The target is dihydrofolate synthase from Bacteroidota, or possibly one domain of it.

Target sequence: MLGRWQILNDNPKVVCDTGHNREGLSYVMSQLAMEKFDALHIVFGVVNDKDLSSIINLLPKNATYYFCKPDIPRGKDATVLQDELKDHNLLGVAYNSVSEAYKSALNNASKDDFIFVGGSTFVVAEII

Starting minibinder: MPPEIKTKIKNALEDIRDLAVLQMAKDIEKIGKRRGLTKEQTEELKKKMMDEIYDIFQALKDAV

Folding the sequences together gives this model.
């Protein structure tokens, strides 16, 4: 199934997944926990949704975040997302687009790092 | 219906909703180019249609 644990690259390893709710992200994070890497980079954007609280505890704190707004009307503003997740020690930078966030993650990652791209179907659709 | 089955159905409805939004956005881009709509007009149509799609699927999820 496209966009479900889809491997896009292998040095650094890049995986995207469309999981966005508690069950989808819980599965994704358990898969991620089985991976070996030096550093974790997370390209992350969501649609405007009232319930980030249901998923925040699933997101790894030992990662560098690349926040972005998917180009769809309900896309959540990247700086708003950054500010909300900063309060939970999920730290990163907001980017003007999904593409710029992804390019920055690729540029910052070493070959032994892992890049995850997700948070919504719409983020994944912009890079596959 | 068992609660875990209801949850799976609701999650599947969200997947279908998101695919419908992606297809709608592509279709509105084509219509906008063919009819000479501005970028602003095209984005307003996408917003209206996305909101309608979300409302329909929320009603479907509520009926589960």
């Amino acid at each position: 199934m496209l966009g479900r644990w889809q491997i896009l690259n292998d040095n650094p390893k890049v995986v995207c997944d469309t999981g966005h709710n508690r069950e989808g992200l819980s599965y994704v994070m358990s898969q991620l926990a089985m991976e070996k890497f030096d550093a974790l980079h997370i390209v992350f954007g969501v649609v405007n949704d009232k319930d980030l609280s249901s998923i925040i505890n699933l997101l790894p704190k030992n990662a560098t975040y690349y926040f972005c707004k998917p180009d769809i009307p309900r896309g959540k503003d990247a700086t708003v997302l950054q500010d909300e997740l900063k309060d939970h020690n999920l730290l990163g930078v907001a980017y003007n687009s999904v593409s710029e966030a992804y390019k920055s993650a690729l540029n910052n990652a070493s070959k032994d790092d892992f890049i995850f791209v997700g948070g919504s179907t719409f983020v994944v659709a912009e890079i596959i | 219906m068992p609660p875990e089955i209801k949850t799976k159905i609701k999650n599947a409805l969200e997947d279908i909703r998101d695919l419908a939004v992606l297809q709608m956005a592509k279709d509105i881009e084509k219509i906008g180019k063919r009819r000479g709509l501005t970028k602003e007009q095209t984005e307003e149509l996408k917003k209206k249609m996305m909101d309608e799609i979300y409302d329909i699927f929320q009603a479907l999820k509520d009926a589960v």

Every structure and effect we discuss is a prediction, and none rests on a binding measurement.

## Candidate 1

We begin on the binder's second helix with K46->H/K47->R/Y54->D, which is expected to be a much weaker binder than the starting design. Originally, both lysines lie against target P73, and the tyrosine against target R74. The variant cannot be placed reliably, so we have no new contacts to inspect.

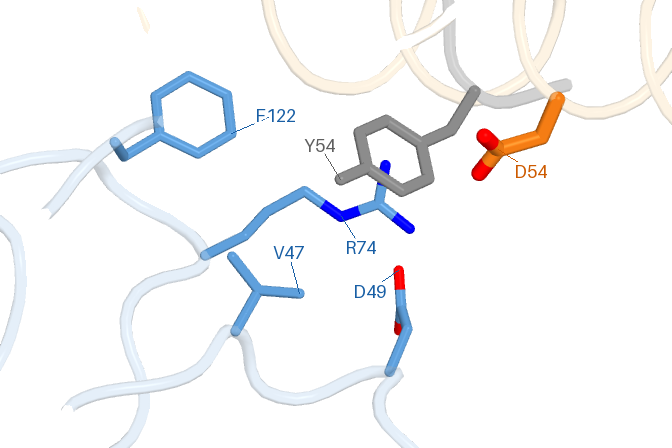
Y54->D is shown with target V47, D49, R74 and F122, with the old side chain gray, the new one orange and the target's residues blue. Here and below, any dashes link polar atoms that lie close in one sampled model; the text goes by what most predictions agree on, which may be fewer bonds.

## Candidate 2

V21->A/K46->R/Y54->H is also expected to bind far more weakly. V21, on the first helix, touches target I72 and F122, and alanine offers less hydrophobic surface there. With no trustworthy pose, we cannot separate that from the changes beside target P73 and R74.

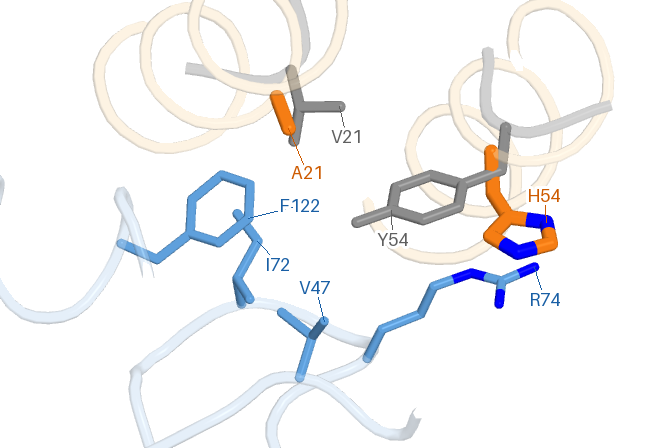
Y54->H and V21->A appear with target V47, I72, R74 and F122, the variant overlaid on the earlier pose.

## Candidate 3

With V21->M/L22->Y/A25->Y, we again expect a much weaker binder. These first-helix positions face target I72, F122 and A125. Enlarging all three may crowd the interface, though the pose is too uncertain to tell. The starting design remains the incumbent, our best so far.

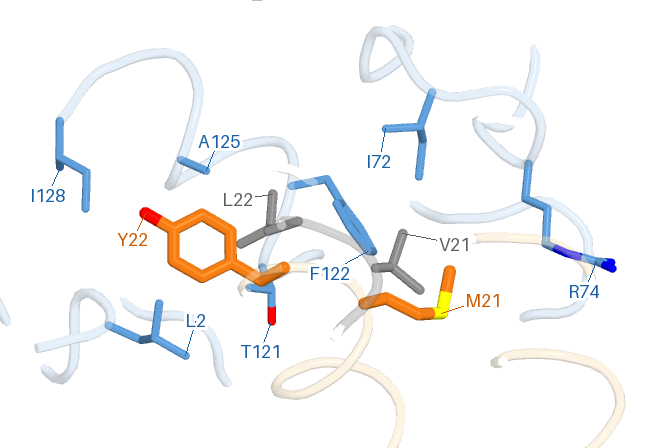
L22->Y and V21->M are drawn with target L2, I72, R74, T121, F122, A125 and I128.

## Candidate 4

N11->D/D51->V is expected to be a stronger binder, and becomes the incumbent. On the second helix, position 51 trades a salt bridge with target R74 for hydrophobic contact with target I72. On the first, position 11 gives up hydrogen bonds to target N21 and E23 and puts a negative charge near E23. That looks unfavorable, so the valine is the likelier help, but the whole pose shifts too.

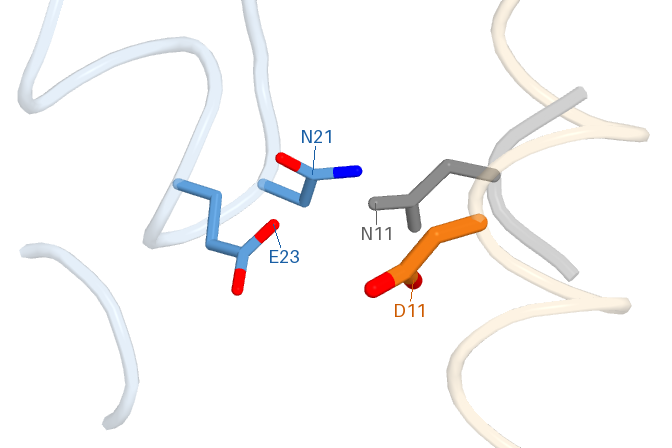
N11->D is shown with target N21 and E23.

## Candidate 5

For E14->I/D18->E/V51->F, the prediction is a much weaker binder. Isoleucine cannot keep E14's hydrogen bonds to target H20 and N21, and ends up against the charged target D49. Binder E18 bonds to target S120 and T121, and F51 reaches target D71. Meanwhile the binder moves, and its L22 leaves target V124 and A125. The new contacts apparently fail to repay those losses.

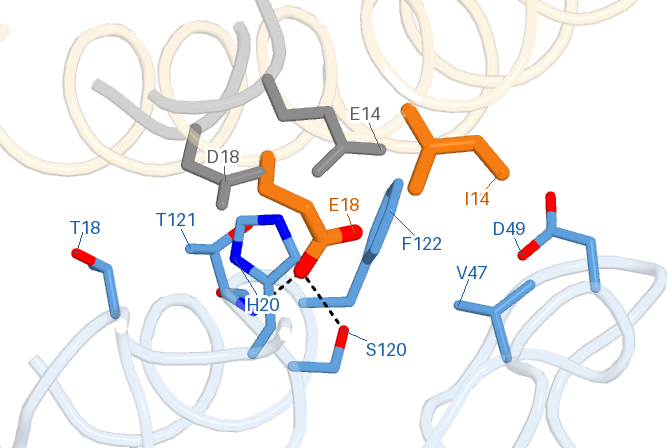
D18->E and E14->I appear with target T18, H20, V47, D49, S120, T121 and F122.

## Candidate 6

L22->M/K46->L is expected to weaken binding. The flexible methionine keeps leucine's contacts with target L2, T18, V124, A125 and I128, and adds G3 and T121. Binder L46 only grazes target A125 and E126. Elsewhere, binder D18 and Y54 each lose an interaction with target T121. The contacts do not clearly explain the decline.

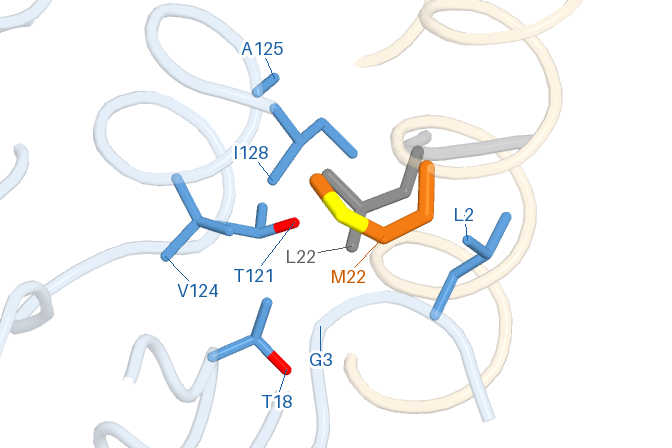
L22->M is drawn with target L2, G3, T18, T121, V124, A125 and I128.

## Candidate 7

We expect a far weaker binder from L19->K/Y54->W. Position 19 goes from brushing target L2 to resting on target M1. The tyrosine spans target R74, T121 and F122, whereas tryptophan keeps only F122. The larger ring may simply fit this site poorly.

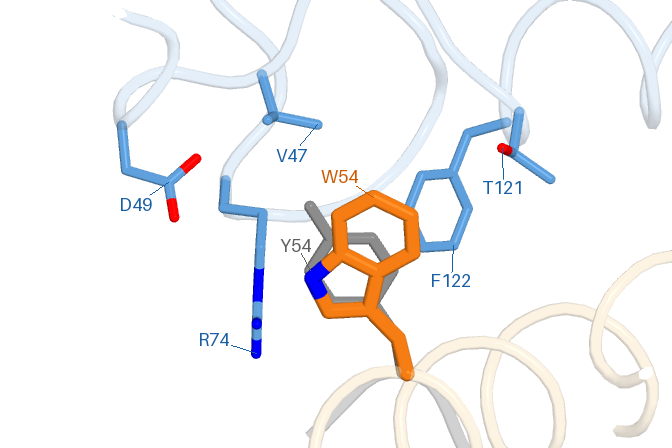
Y54->W is shown with target V47, D49, R74, T121 and F122.

## Candidate 8

L22->M/E43->K/Q58->Y gives what is expected to be a stronger binder, and all three substitutions carry forward. Methionine again adds target G3 and T121. On the second helix, K43 brings a positive charge just within reach of target D71, and Y58 settles against target D49, which glutamine hardly reached. Binder K46 also gains a hydrogen bond to the backbone of target A125. The same methionine appears in candidate 6, so its companions evidently matter.

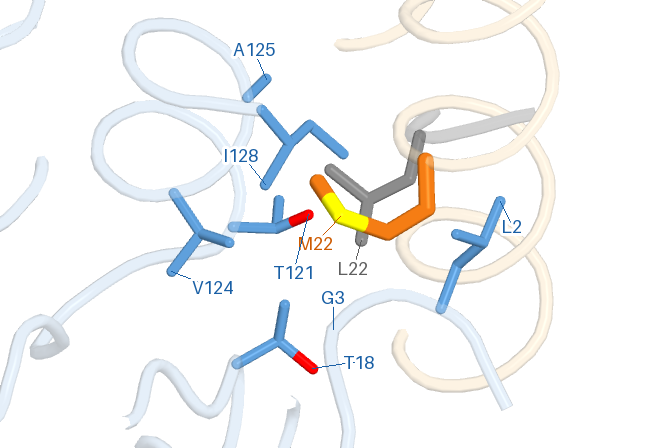
L22->M appears with target L2, G3, T18, T121, V124, A125 and I128.

## Candidate 9

Next comes R17->A/K61->E, expected to be much weaker than the incumbent. Binder R17 lies against target F122, and binder K61 forms a salt bridge with target D49. No dependable pose emerges, but alanine would shorten the first contact, and glutamate could turn the second into repulsion.

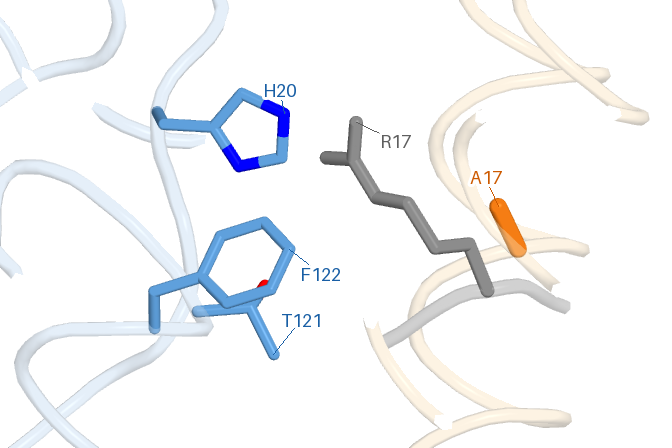
R17->A is drawn with target H20, T121 and F122.

## Candidate 10

V21->I/M50->E is predicted to lose a great deal of binding strength. Binder M50 covers target I72 and F122, hydrophobic neighbors that would poorly accommodate a charge. Glutamate leaves both for target P73, while binder I21 keeps target F122 but loses T121. The pose shifts, and binder E14 loses its hydrogen bond to target H20.

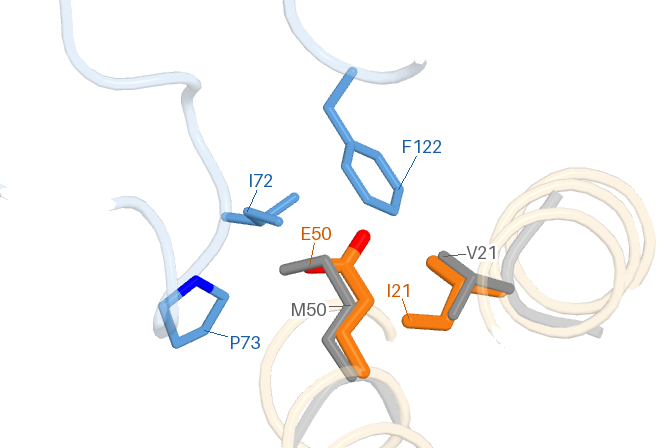
M50->E and V21->I are shown with target I72, P73 and F122, the old binder overlaid on the new pose.

## Candidate 11

A20->I/Y54->E is expected to be a stronger binder, making it the new incumbent. Position 20 has no lasting target contact before or after. At 54, glutamate gives up tyrosine's contact with target V47 and hydrogen bond to D49, but stays against I72, R74 and F122 and forms a salt bridge with R74. Binder D55 and Y58 now engage that arginine too. This cluster plausibly explains the gain, though I20 could help indirectly.

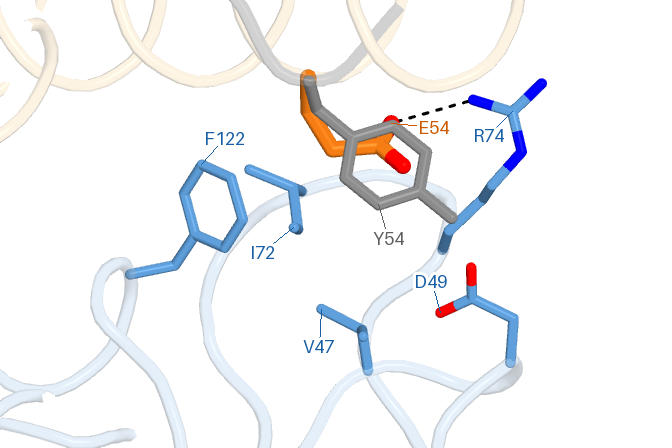
Y54->E appears with target V47, D49, I72, R74 and F122.

## Candidate 12

From K46->T/M50->E we expect a much weaker binder. The short threonine loses lysine's hydrogen bond to the backbone of target A125. Methionine by now touches target I72, F122, A125 and E126, and glutamate retains only F122. Either loss could be costly.

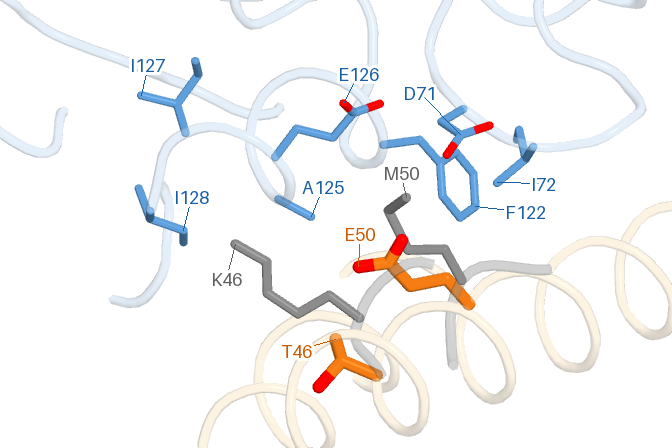
M50->E and K46->T are drawn with target D71, I72, F122, A125, E126, I127 and I128.

## Candidate 13

D18->T/E54->L likewise comes out as a far weaker predicted binder. Threonine hydrogen-bonds to target T121 but loses aspartate's bond to target H20. Leucine still touches target R74 and F122, yet loses I72 and cannot form the salt bridge. Both substitutions remove an acid from its partner, which suggests these pairings matter.

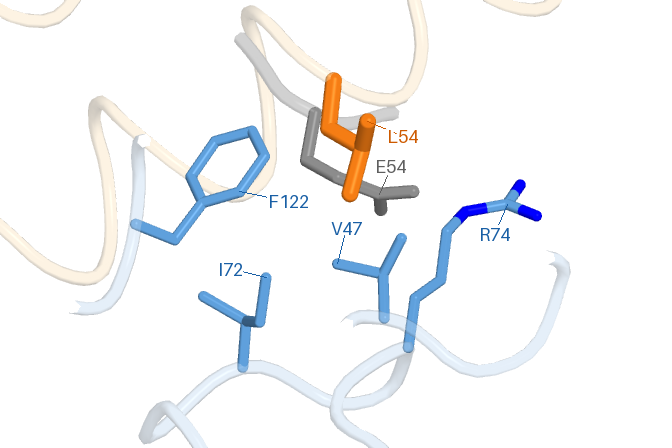
E54->L is shown with target V47, I72, R74 and F122.

## Candidate 14

K26->F/M50->R/Y58->W is expected to be a weaker binder. Positions 26 and 58 keep their respective partners, target L2 and R74. Arginine at 50 holds target F122 and E126 but loses I72 and A125, and the first helix sheds contacts too. A positive charge also seems a poor replacement for this methionine.

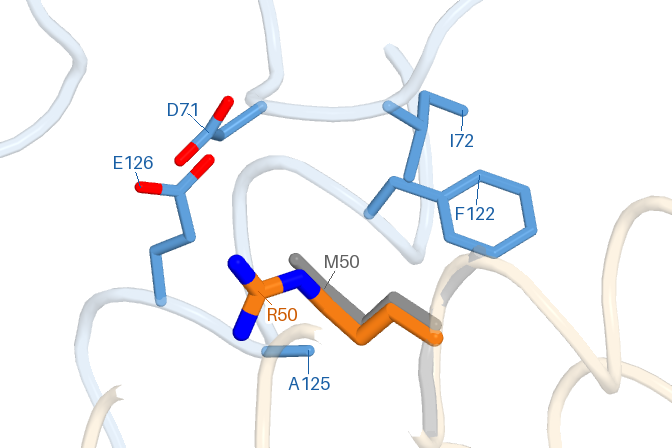
M50->R appears with target D71, I72, F122, A125 and E126.

## Candidate 15

With L19->E/K61->P, expected binding weakens. Position 19 only skims target M1 either way. Proline removes the salt bridge from binder K61 to target D49 and may disturb the end of the second helix, making it the likelier cause.

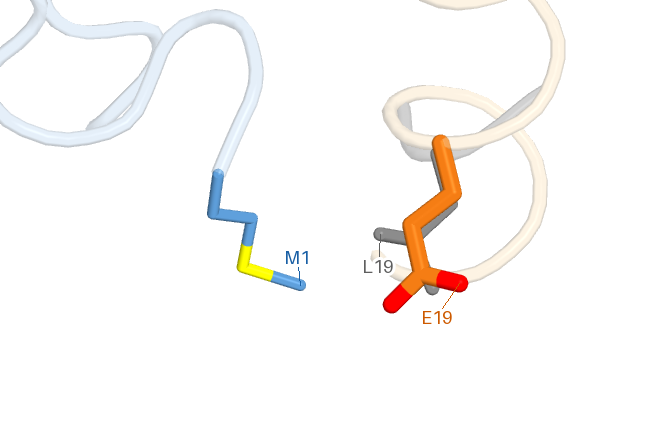
L19->E is drawn with target M1.

## Candidate 16

M50->E/E54->Y/Y58->Q is expected to be a much weaker binder. It puts a charge in place of the methionine on target I72 and F122, and removes both an acid and a ring from beside target R74. The model cannot settle on a pose, so these explanations remain tentative.

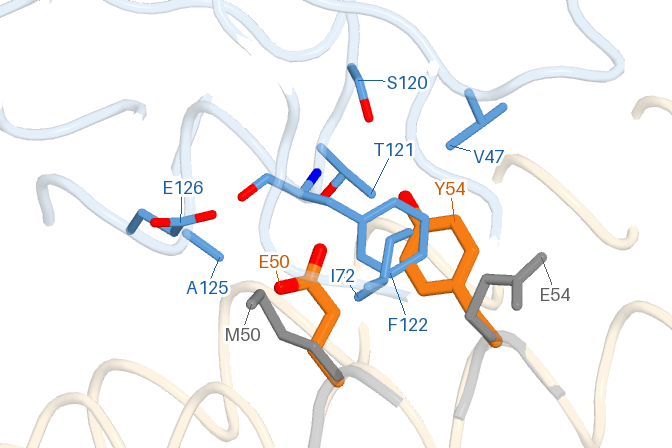
M50->E and E54->Y are shown with target V47, I72, S120, T121, F122, A125 and E126, the variant overlaid on the earlier pose.

## What the target wants

The best design is candidate 11, carrying N11->D/A20->I/L22->M/E43->K/D51->V/Y54->E/Q58->Y. Its interface is confidently modelled, and it is expected to be a much stronger binder than the starting design.

Final sequence: MPPEIKTKIKDALEDIRDLIVMQMAKDIEKIGKRRGLTKEQTKELKKKMMVEIEDIFYALKDAV

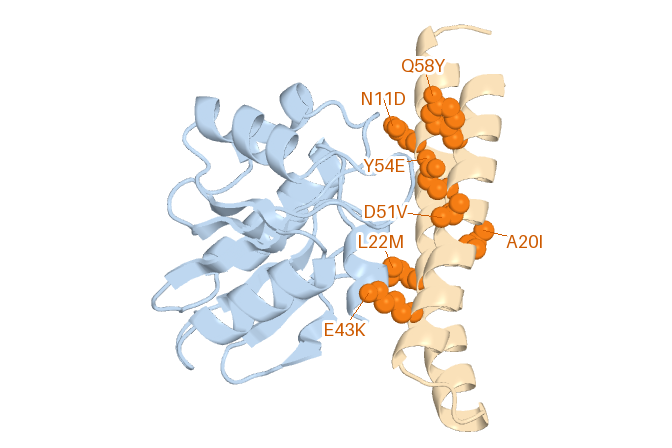
The whole final complex has the target in pale blue and the binder in pale orange, with side chains that differ from the start as orange spheres.

Because substitutions always come in groups, each preference is an inference. The predictions favor a hydrophobic center: binder M22 spread across target L2, V124, A125 and I128, M50 over target I72 and F122, and valines at 21 and 51 against target T121 and I72, respectively.

Around that center, they favor matched polar partners. Binder E54 and D55 pair with target R74, with binder Y58 alongside. Binder D18 bonds to target H20, while E14 rests on that histidine and R17 on target F122. Binder lysines 46, 47 and 61 reach the target's A125 backbone, D71 and D49, respectively.

The predictions argue against a charge at binder position 50, against losing the lysines at 46 and 61, and against enlarging 21, 22 and 25 together. At 54 they favor glutamate, which combines charge with reach, while aspartate, histidine, tryptophan and leucine appear only in candidates expected to bind much more weakly.